# Mutating a minibinder against a DUF1064 domain-containing protein

The target is a DUF1064 domain-containing protein.

Target sequence: MKRSKYGNVPTIGADGVRFASKAEAKRDAELLLLGRANKIHGIQRQPKFDLRVNGRLICRYVGDWSYRDGPAREHNSPLVVEDCKGVQTPAFKIKWALAKALYPAIEWRLTAAGGGYRVAA

Starting binder: DESVEAAQDAFLDRQADVMRRLVARVRAGEITIEELFEQAKQGMSPSERREFEEFQRAFEARQ

Modelled complex:
């Protein structure tokens, strides 16, 4: 593989979904297992958020995943938006900071494949 | 390396705190979004600044 050191090697996940990196594919598989174990629910890929201040659209943030951090029958599970760690460009850093500022009720997480994450007890 | 990841996470958290305060100031009418962008560019290298200015120009084009 020409770029095996980079986490940017496109990868097919266990359910046939294409990912931009091996780390993203591995993390997606981990989240699917947590969903099957009823530790999280409502997994969505590539969730989109308009980032507006005073009615002006600054940009659109696209996360890697969103999910509710708790079992499916729990109505008040916190909403998590997760991005897999990668190259953090100036644009990413600004978008990330804006997203956290504009959606403070969302739990914003940067995670690596195999890294720790919170699961509701 | 977990210590490097923890330092990066802490840095991003501090930047998010700064952004939260800047957004609050924009909402309060104390600064403009354009002034928020100028503060966000502080500390960037010339190449980082050039990348951010492409983002900024896209925003300005939509105004």
């Amino acid at each position: 593989m020409k770029r095996s050191k980079y986490g940017n090697v496109p990868t097919i996940g266990a359910d046939g979904v294409r990912f931009a990196s091996k780390a993203e594919a591995k993390r997606d598989a981990e989240l699917l297992l947590l969903g099957r174990a009823n530790k999280i629910h409502g997994i969505q890929r590539q969730p989109k958020f308009d980032l507006r201040v005073n009615g002006r659209l600054i940009c659109r943030y696209v996360g890697d995943w969103s999910y509710r951090d708790g079992p499916a029958r729990e109505h008040n599970s916190p909403l998590v938006v997760e991005d897999c760690k990668g190259v953090q460009t100036p644009a990413f850093k600004i978008k990330w900071a804006l997203a956290k500022a504009l959606y403070p009720a969302i739990e914003w997480r940067l995670t690596a494949a195999g890294g720790g994450y919170r699961v509701a007890a | 390396d977990e210590s490097v990841e923890a330092a990066q996470d802490a840095f991003l958290d501090r930047q998010a705190d700064v952004m939260r305060r800047l957004v609050a100031r924009v909402r309060a009418g104390e600064i403009t979004i354009e002034e928020l962008f100028e503060q966000a560019k502080q500390g960037m290298s010339p190449s980082e600044r050039r990348e951010f200015e492409e983002f900024q120009r896209a925003f300005e084009a939509r105004q």

All structures and binding effects described here come from computation, not experiment.

## Trial 1: F11S

F11S is predicted to strengthen binding. Binder Phe11, on helix 1, only grazes target Lys93, and serine makes no lasting contact. Elsewhere, binder Ala16 gains packing on target Ala97, and binder Phe55 on target Ile94. Removing a bulky, underused ring may let the helices settle closer. This design becomes the template.

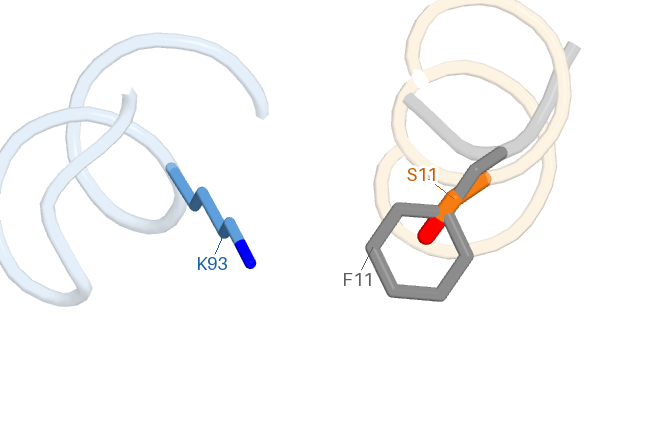
F11S near target Lys93, with the old side chain gray, the new one orange and target residues blue. These views use one predicted model apiece and draw its polar contacts as dashes; the text counts only contacts that most of the models share.

## Trial 2: F59Y

F59Y is predicted to be tolerated. On helix 3, the ring still lies against target Leu57 and Ile58, and tyrosine adds a hydrogen bond to target Arg56. Binder Gln63 loses its own bond to that arginine, so the exchange may simply break even. The template stays.

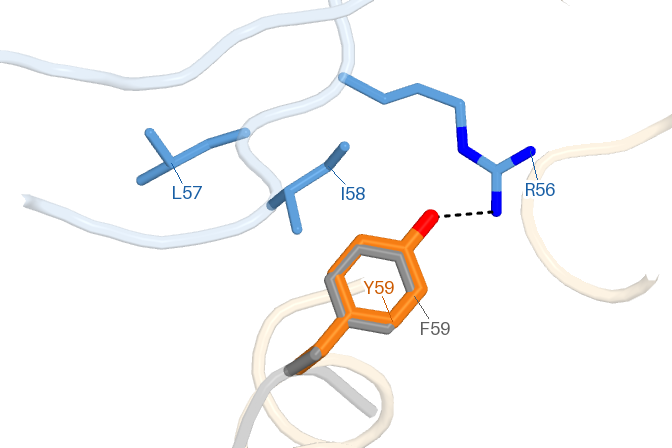
F59Y with target Arg56, Leu57 and Ile58.

## Trial 3: Q8D/R27N

Q8D/R27N is expected to hurt. Both positions are on helix 1 and only skim the target. Asp8 stays near target Gln88, while Asn27 keeps arginine's light contact with target Val53 and Asn54 but no longer reaches Leu102. Binder Met19 also leaves target Ile94. The cost cannot be assigned to either mutation, and neither is kept.

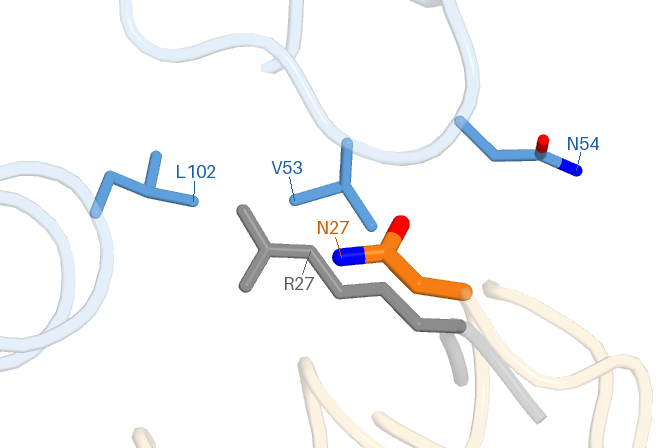
R27N with target Val53, Asn54 and Leu102.

## Trial 4: E5D/R27P

This pair is predicted to weaken binding. Shortening binder Glu5 to aspartate breaks its salt bridge with target Lys85. Pro27 only brushes target Asn54, and binder Val26 loses its backbone hydrogen bond to that residue, plausibly because proline distorts helix 1. Some new packing appears elsewhere, but the pair is dropped.

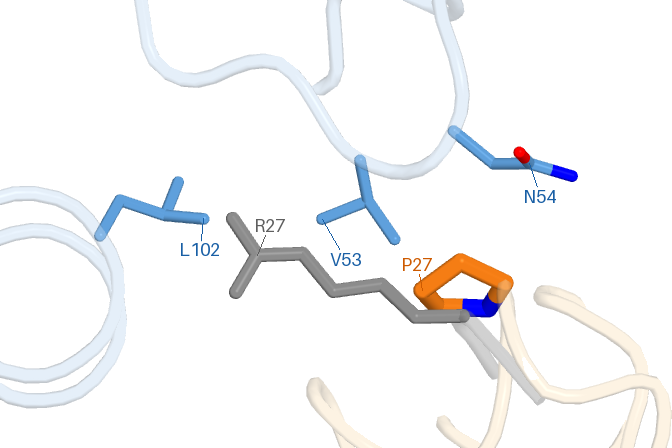
R27P with target Val53, Asn54 and Leu102.

## Trial 5: Q63E

Q63E is predicted to be severely damaging and is discarded. The binder's last residue trades a hydrogen bond to target Arg56 for packing and a salt bridge. That looks favorable, so the contacts do not explain the result.

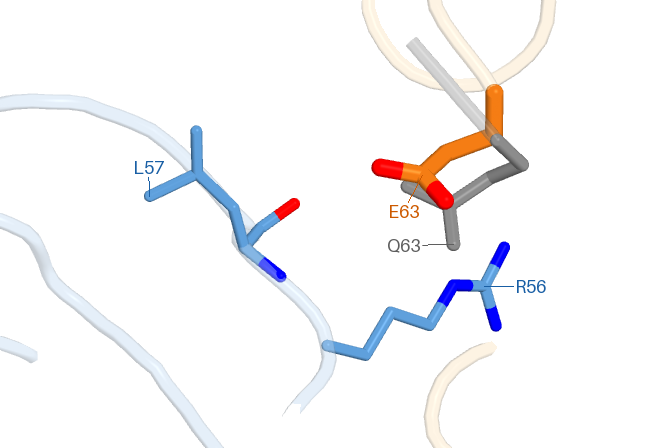
Q63E with target Arg56 and Leu57.

## Trial 6: V23T/R62Y

With V23T/R62Y, the design is predicted to bind much worse. Binder Val23 sits lightly against target Val53, Leu98, Ala101 and Leu102; threonine packs on Ala101 but brings a hydroxyl into this nonpolar patch. On helix 3, Tyr62 gives up arginine's hydrogen bond to the backbone of target Ile58 and finds no stable partner. Either could be costly, and the template is unchanged.

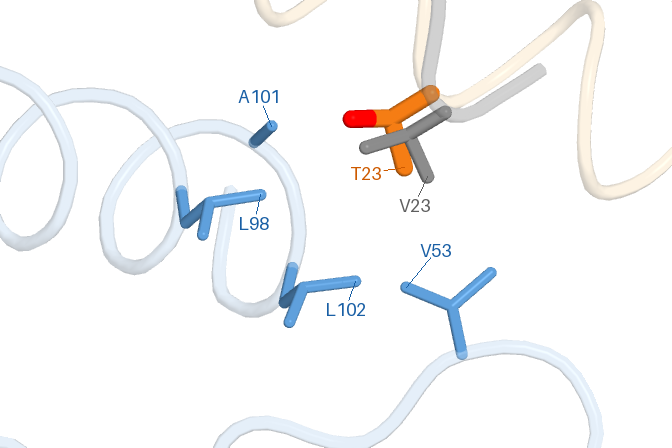
V23T with target Val53, Leu98, Ala101 and Leu102.

## Trial 7: R20Y/I33Y

The two tyrosines together are expected to hurt. Binder Tyr20 packs more firmly on target Ala101 than arginine does. On helix 2, Tyr33 keeps isoleucine's contact with target Arg56 but leaves Ile58 for Val53, hydrogen-bonding to its backbone. Binder Glu34 and Gln63 both lose their polar links to Arg56, suggesting that added bulk disturbs that cluster. Neither mutation is retained.

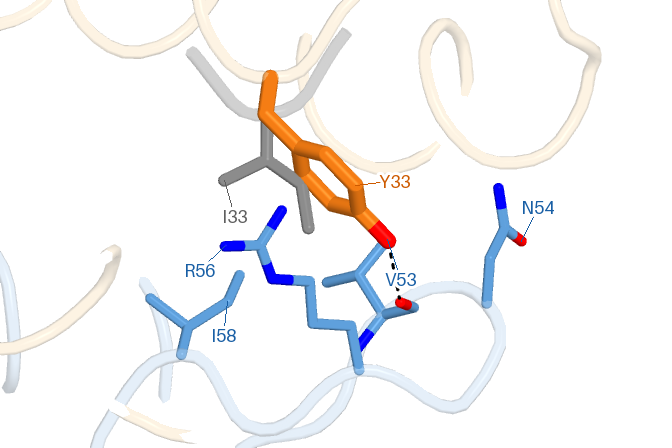
I33Y with target Val53, Asn54, Arg56 and Ile58.

## Trial 8: F52R

F52R is predicted to weaken binding sharply. Arginine still lies against target Ile94 from helix 3, but binder Met19 loses that isoleucine and binder Glu48 loses target Pro90. A positive charge probably fits poorly at this hydrophobic spot on a lysine-rich target helix. The template keeps phenylalanine.

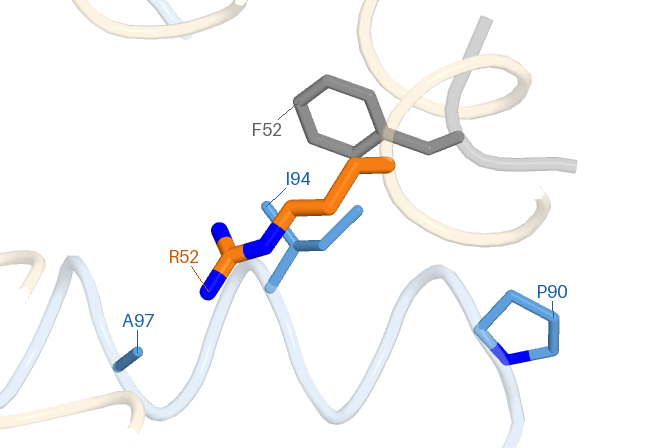
F52R with target Pro90, Ile94 and Ala97.

## Trial 9: E34S

E34S is predicted to be damaging and is set aside. Binder Glu34, on helix 2, forms a salt bridge with target Arg56, whereas the short, neutral serine has no steady partner. The missing charge pair is the likely cost in this template.

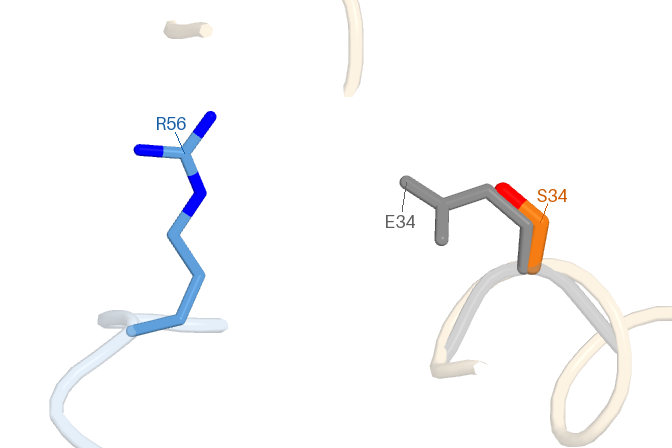
E34S with target Arg56.

## Trial 10: R27M

R27M is expected to hurt, so arginine stays. Binder Met27 still grazes target Val53 and Asn54 but, like asparagine and proline, misses Leu102. This single mutation suggests that position 27 matters more than its faint contacts imply.

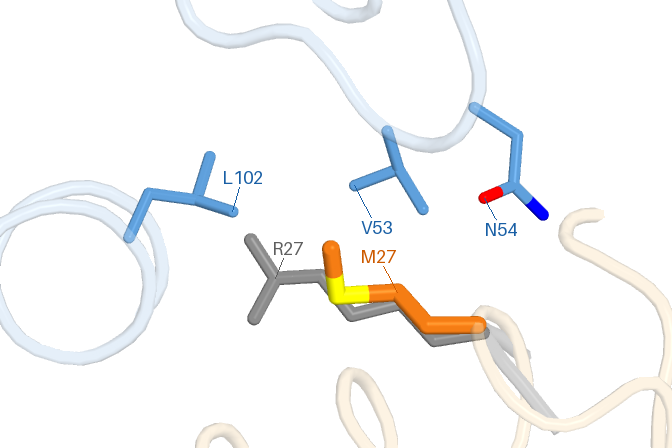
R27M with target Val53, Asn54 and Leu102.

## Trial 11: R27Q/F59Y

Little predicted change follows R27Q/F59Y, and the template stands. Binder Tyr59 again hydrogen-bonds to target Arg56 while packing on Leu57 and Ile58. Binder Gln27 preserves all of arginine's light contacts, including target Leu102. A long side chain with a polar tip may be what suits position 27.

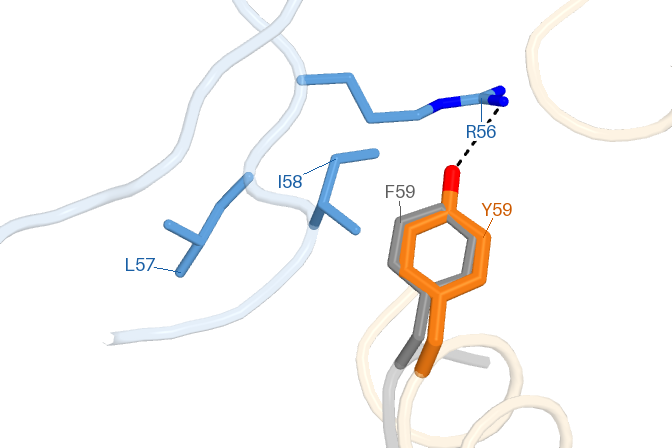
F59Y with target Arg56, Leu57 and Ile58.

## Trial 12: Q8E

Q8E is predicted to be tolerated. Glutamine and glutamate both just skim target Gln88, so the added charge seems to have little to act on. It is not adopted.

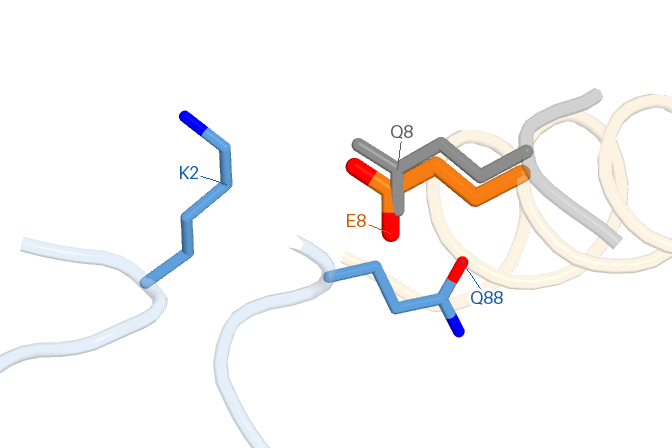
Q8E with target Lys2 and Gln88.

## Trial 13: M19V/F55W

This combination is predicted to bind about as well as the template, which stays. Binder Val19 keeps target Ala97 and Leu98 but loses Ile94. Binder Trp55 keeps target Cys59 and Lys95 and exchanges Ile94 for Ala91. New packing, including binder Gln15 on Ile94 and binder Phe37 on Leu98, may offset the hydrogen bonds lost by binder Arg62 and Gln63.

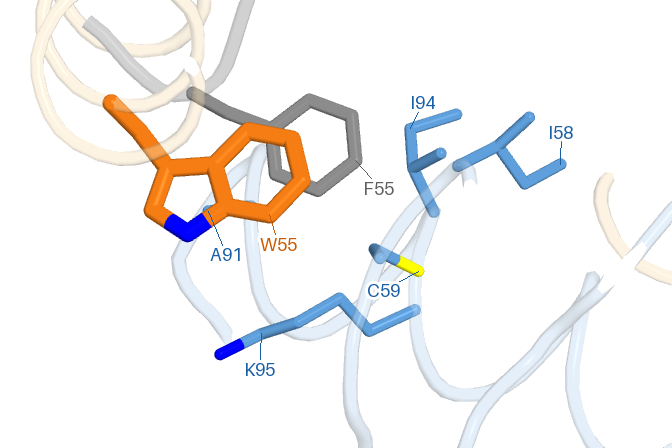
F55W with target Ile58, Cys59, Ala91, Ile94 and Lys95.

## Trial 14: F52M/F59Y

F52M/F59Y is predicted to be advantageous and becomes the template. Binder Met52 takes over phenylalanine's packing on target Ile94. Binder Tyr59 hydrogen-bonds to target Arg56 and now packs on Arg56 and Ile58, leaving Leu57.

Binder Glu48 gains a salt bridge to target Lys93, binder Glu51 reaches target Ala91, and binder Met19 shifts from Ile94 to target Ala101. The salt bridge from binder Glu34 to Arg56 is lost, so it is not indispensable. Since F59Y alone is neutral, the flexible, nonpolar methionine may be what lets helix 3 seat better, although the two could work together.

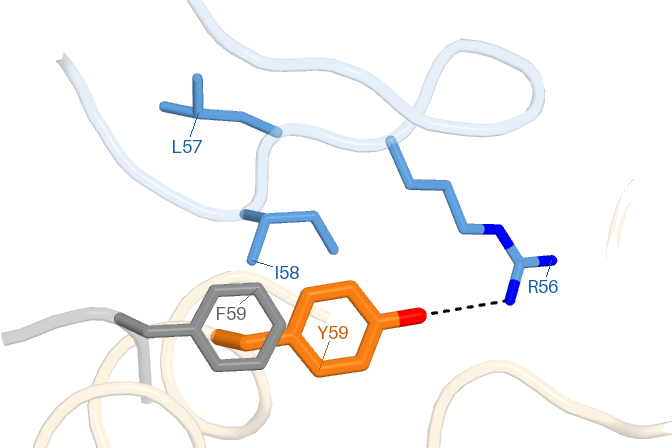
F59Y with target Arg56, Leu57 and Ile58.

## Trial 15: A16D/V26A

A16D/V26A is predicted to weaken binding. Binder Asp16 gains a salt bridge with target Lys100 but loses alanine's packing on Ala97. Binder Ala26 keeps the backbone hydrogen bond to target Asn54 but loses valine's packing on Val53. Binder Leu12 and Met19 also shed contacts. The new charge pair apparently cannot repay the lost nonpolar fit along helix 1, and both mutations are dropped.

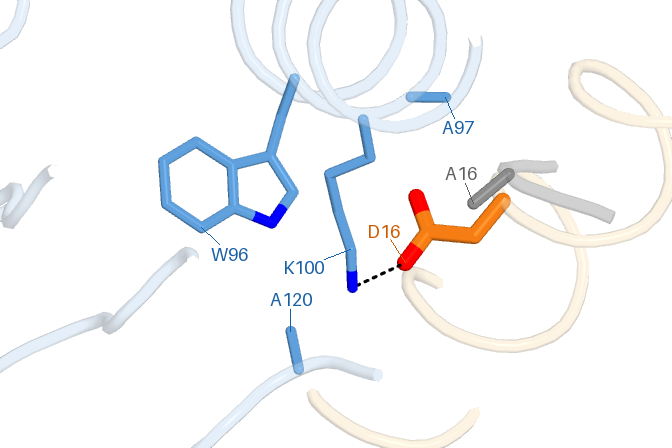
A16D with target Trp96, Ala97, Lys100 and Ala120.

## Trial 16: Q8D/R27N

On the current template, this pair is expected to hurt badly and is again discarded. Binder Asp8 loses its faint contact with target Gln88, and binder Asn27 brushes target Val53 and Asn54 but misses Leu102. Binder Val26 also loses its backbone hydrogen bond to Asn54, which may explain the larger penalty.

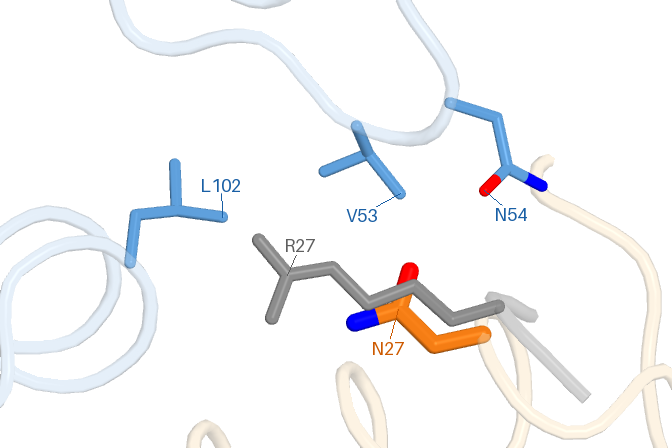
R27N with target Val53, Asn54 and Leu102.

## Trial 17: R20A

R20A is predicted to be tolerated. Binder Ala20 packs on target Ala101 as arginine does, suggesting that the long, charged side chain adds little. The distant salt bridge from binder Glu5 to target Lys85 disappears without evident cost. The template stays.

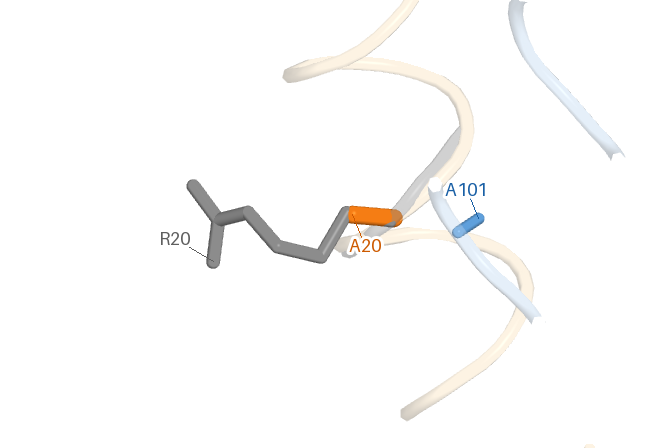
R20A with target Ala101.

## Trial 18: L12A/S47N

The L12A/S47N design is predicted to bind worse and is not kept. Binder Leu12 packs on target Lys93 and Trp96, which alanine cannot reach. On helix 3, serine and asparagine alike only graze target Pro90. The lost leucine packing is the likelier cause, though neither mutation is tested alone.

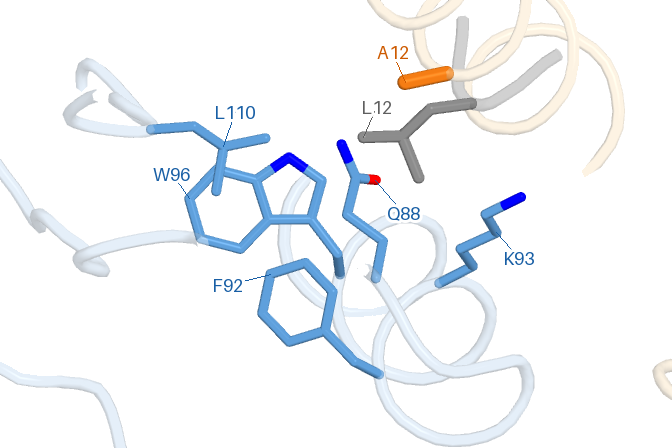
L12A with target Gln88, Phe92, Lys93, Trp96 and Leu110.

## The final design and what the target wants

The best design carries F11S/F52M/F59Y and is predicted to bind far better than the starting binder, with a confidently modelled interface.

Final binder: DESVEAAQDASLDRQADVMRRLVARVRAGEITIEELFEQAKQGMSPSERREMEEFQRAYEARQ

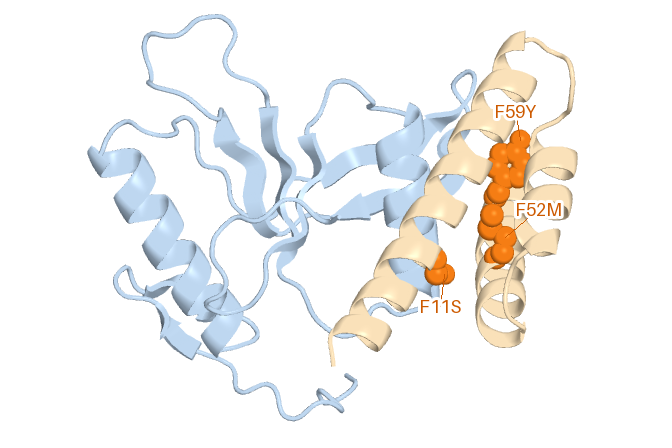
The final complex, with the target pale blue, the binder pale orange and side chains that differ from the start shown as orange spheres.

Along the target helix from Pro90 to Leu102, the predictions favor close nonpolar packing from binder Leu12, Ala16, Met19, Met52 and Phe55. Position 52 suits a hydrophobic side chain, and peripheral position 11 does better with serine than phenylalanine. At the edges, binder Asp9 and Glu48 pair with target Lys85 and Lys93, though neither is tested by mutation.

At target Val53 to Ile58, the predictions favor nonpolar packing from binder Val26, Ile33 and Phe37, with an aromatic at 59 and hydrogen bonds from Tyr59, Arg62 and the Val26 backbone. Position 27 appears to need a long, polar side chain, while position 8 accepts glutamate and position 20 alanine.

The predictions argue against arginine at 52, glutamate at 63, serine at 34 and methionine at 27. Paired mutations also caution against shrinking Leu12 or Val26, adding polar groups at 16 or 23, enlarging Ile33, replacing Arg62, and placing asparagine or proline at 27. A new salt bridge is no guarantee of better predicted binding here.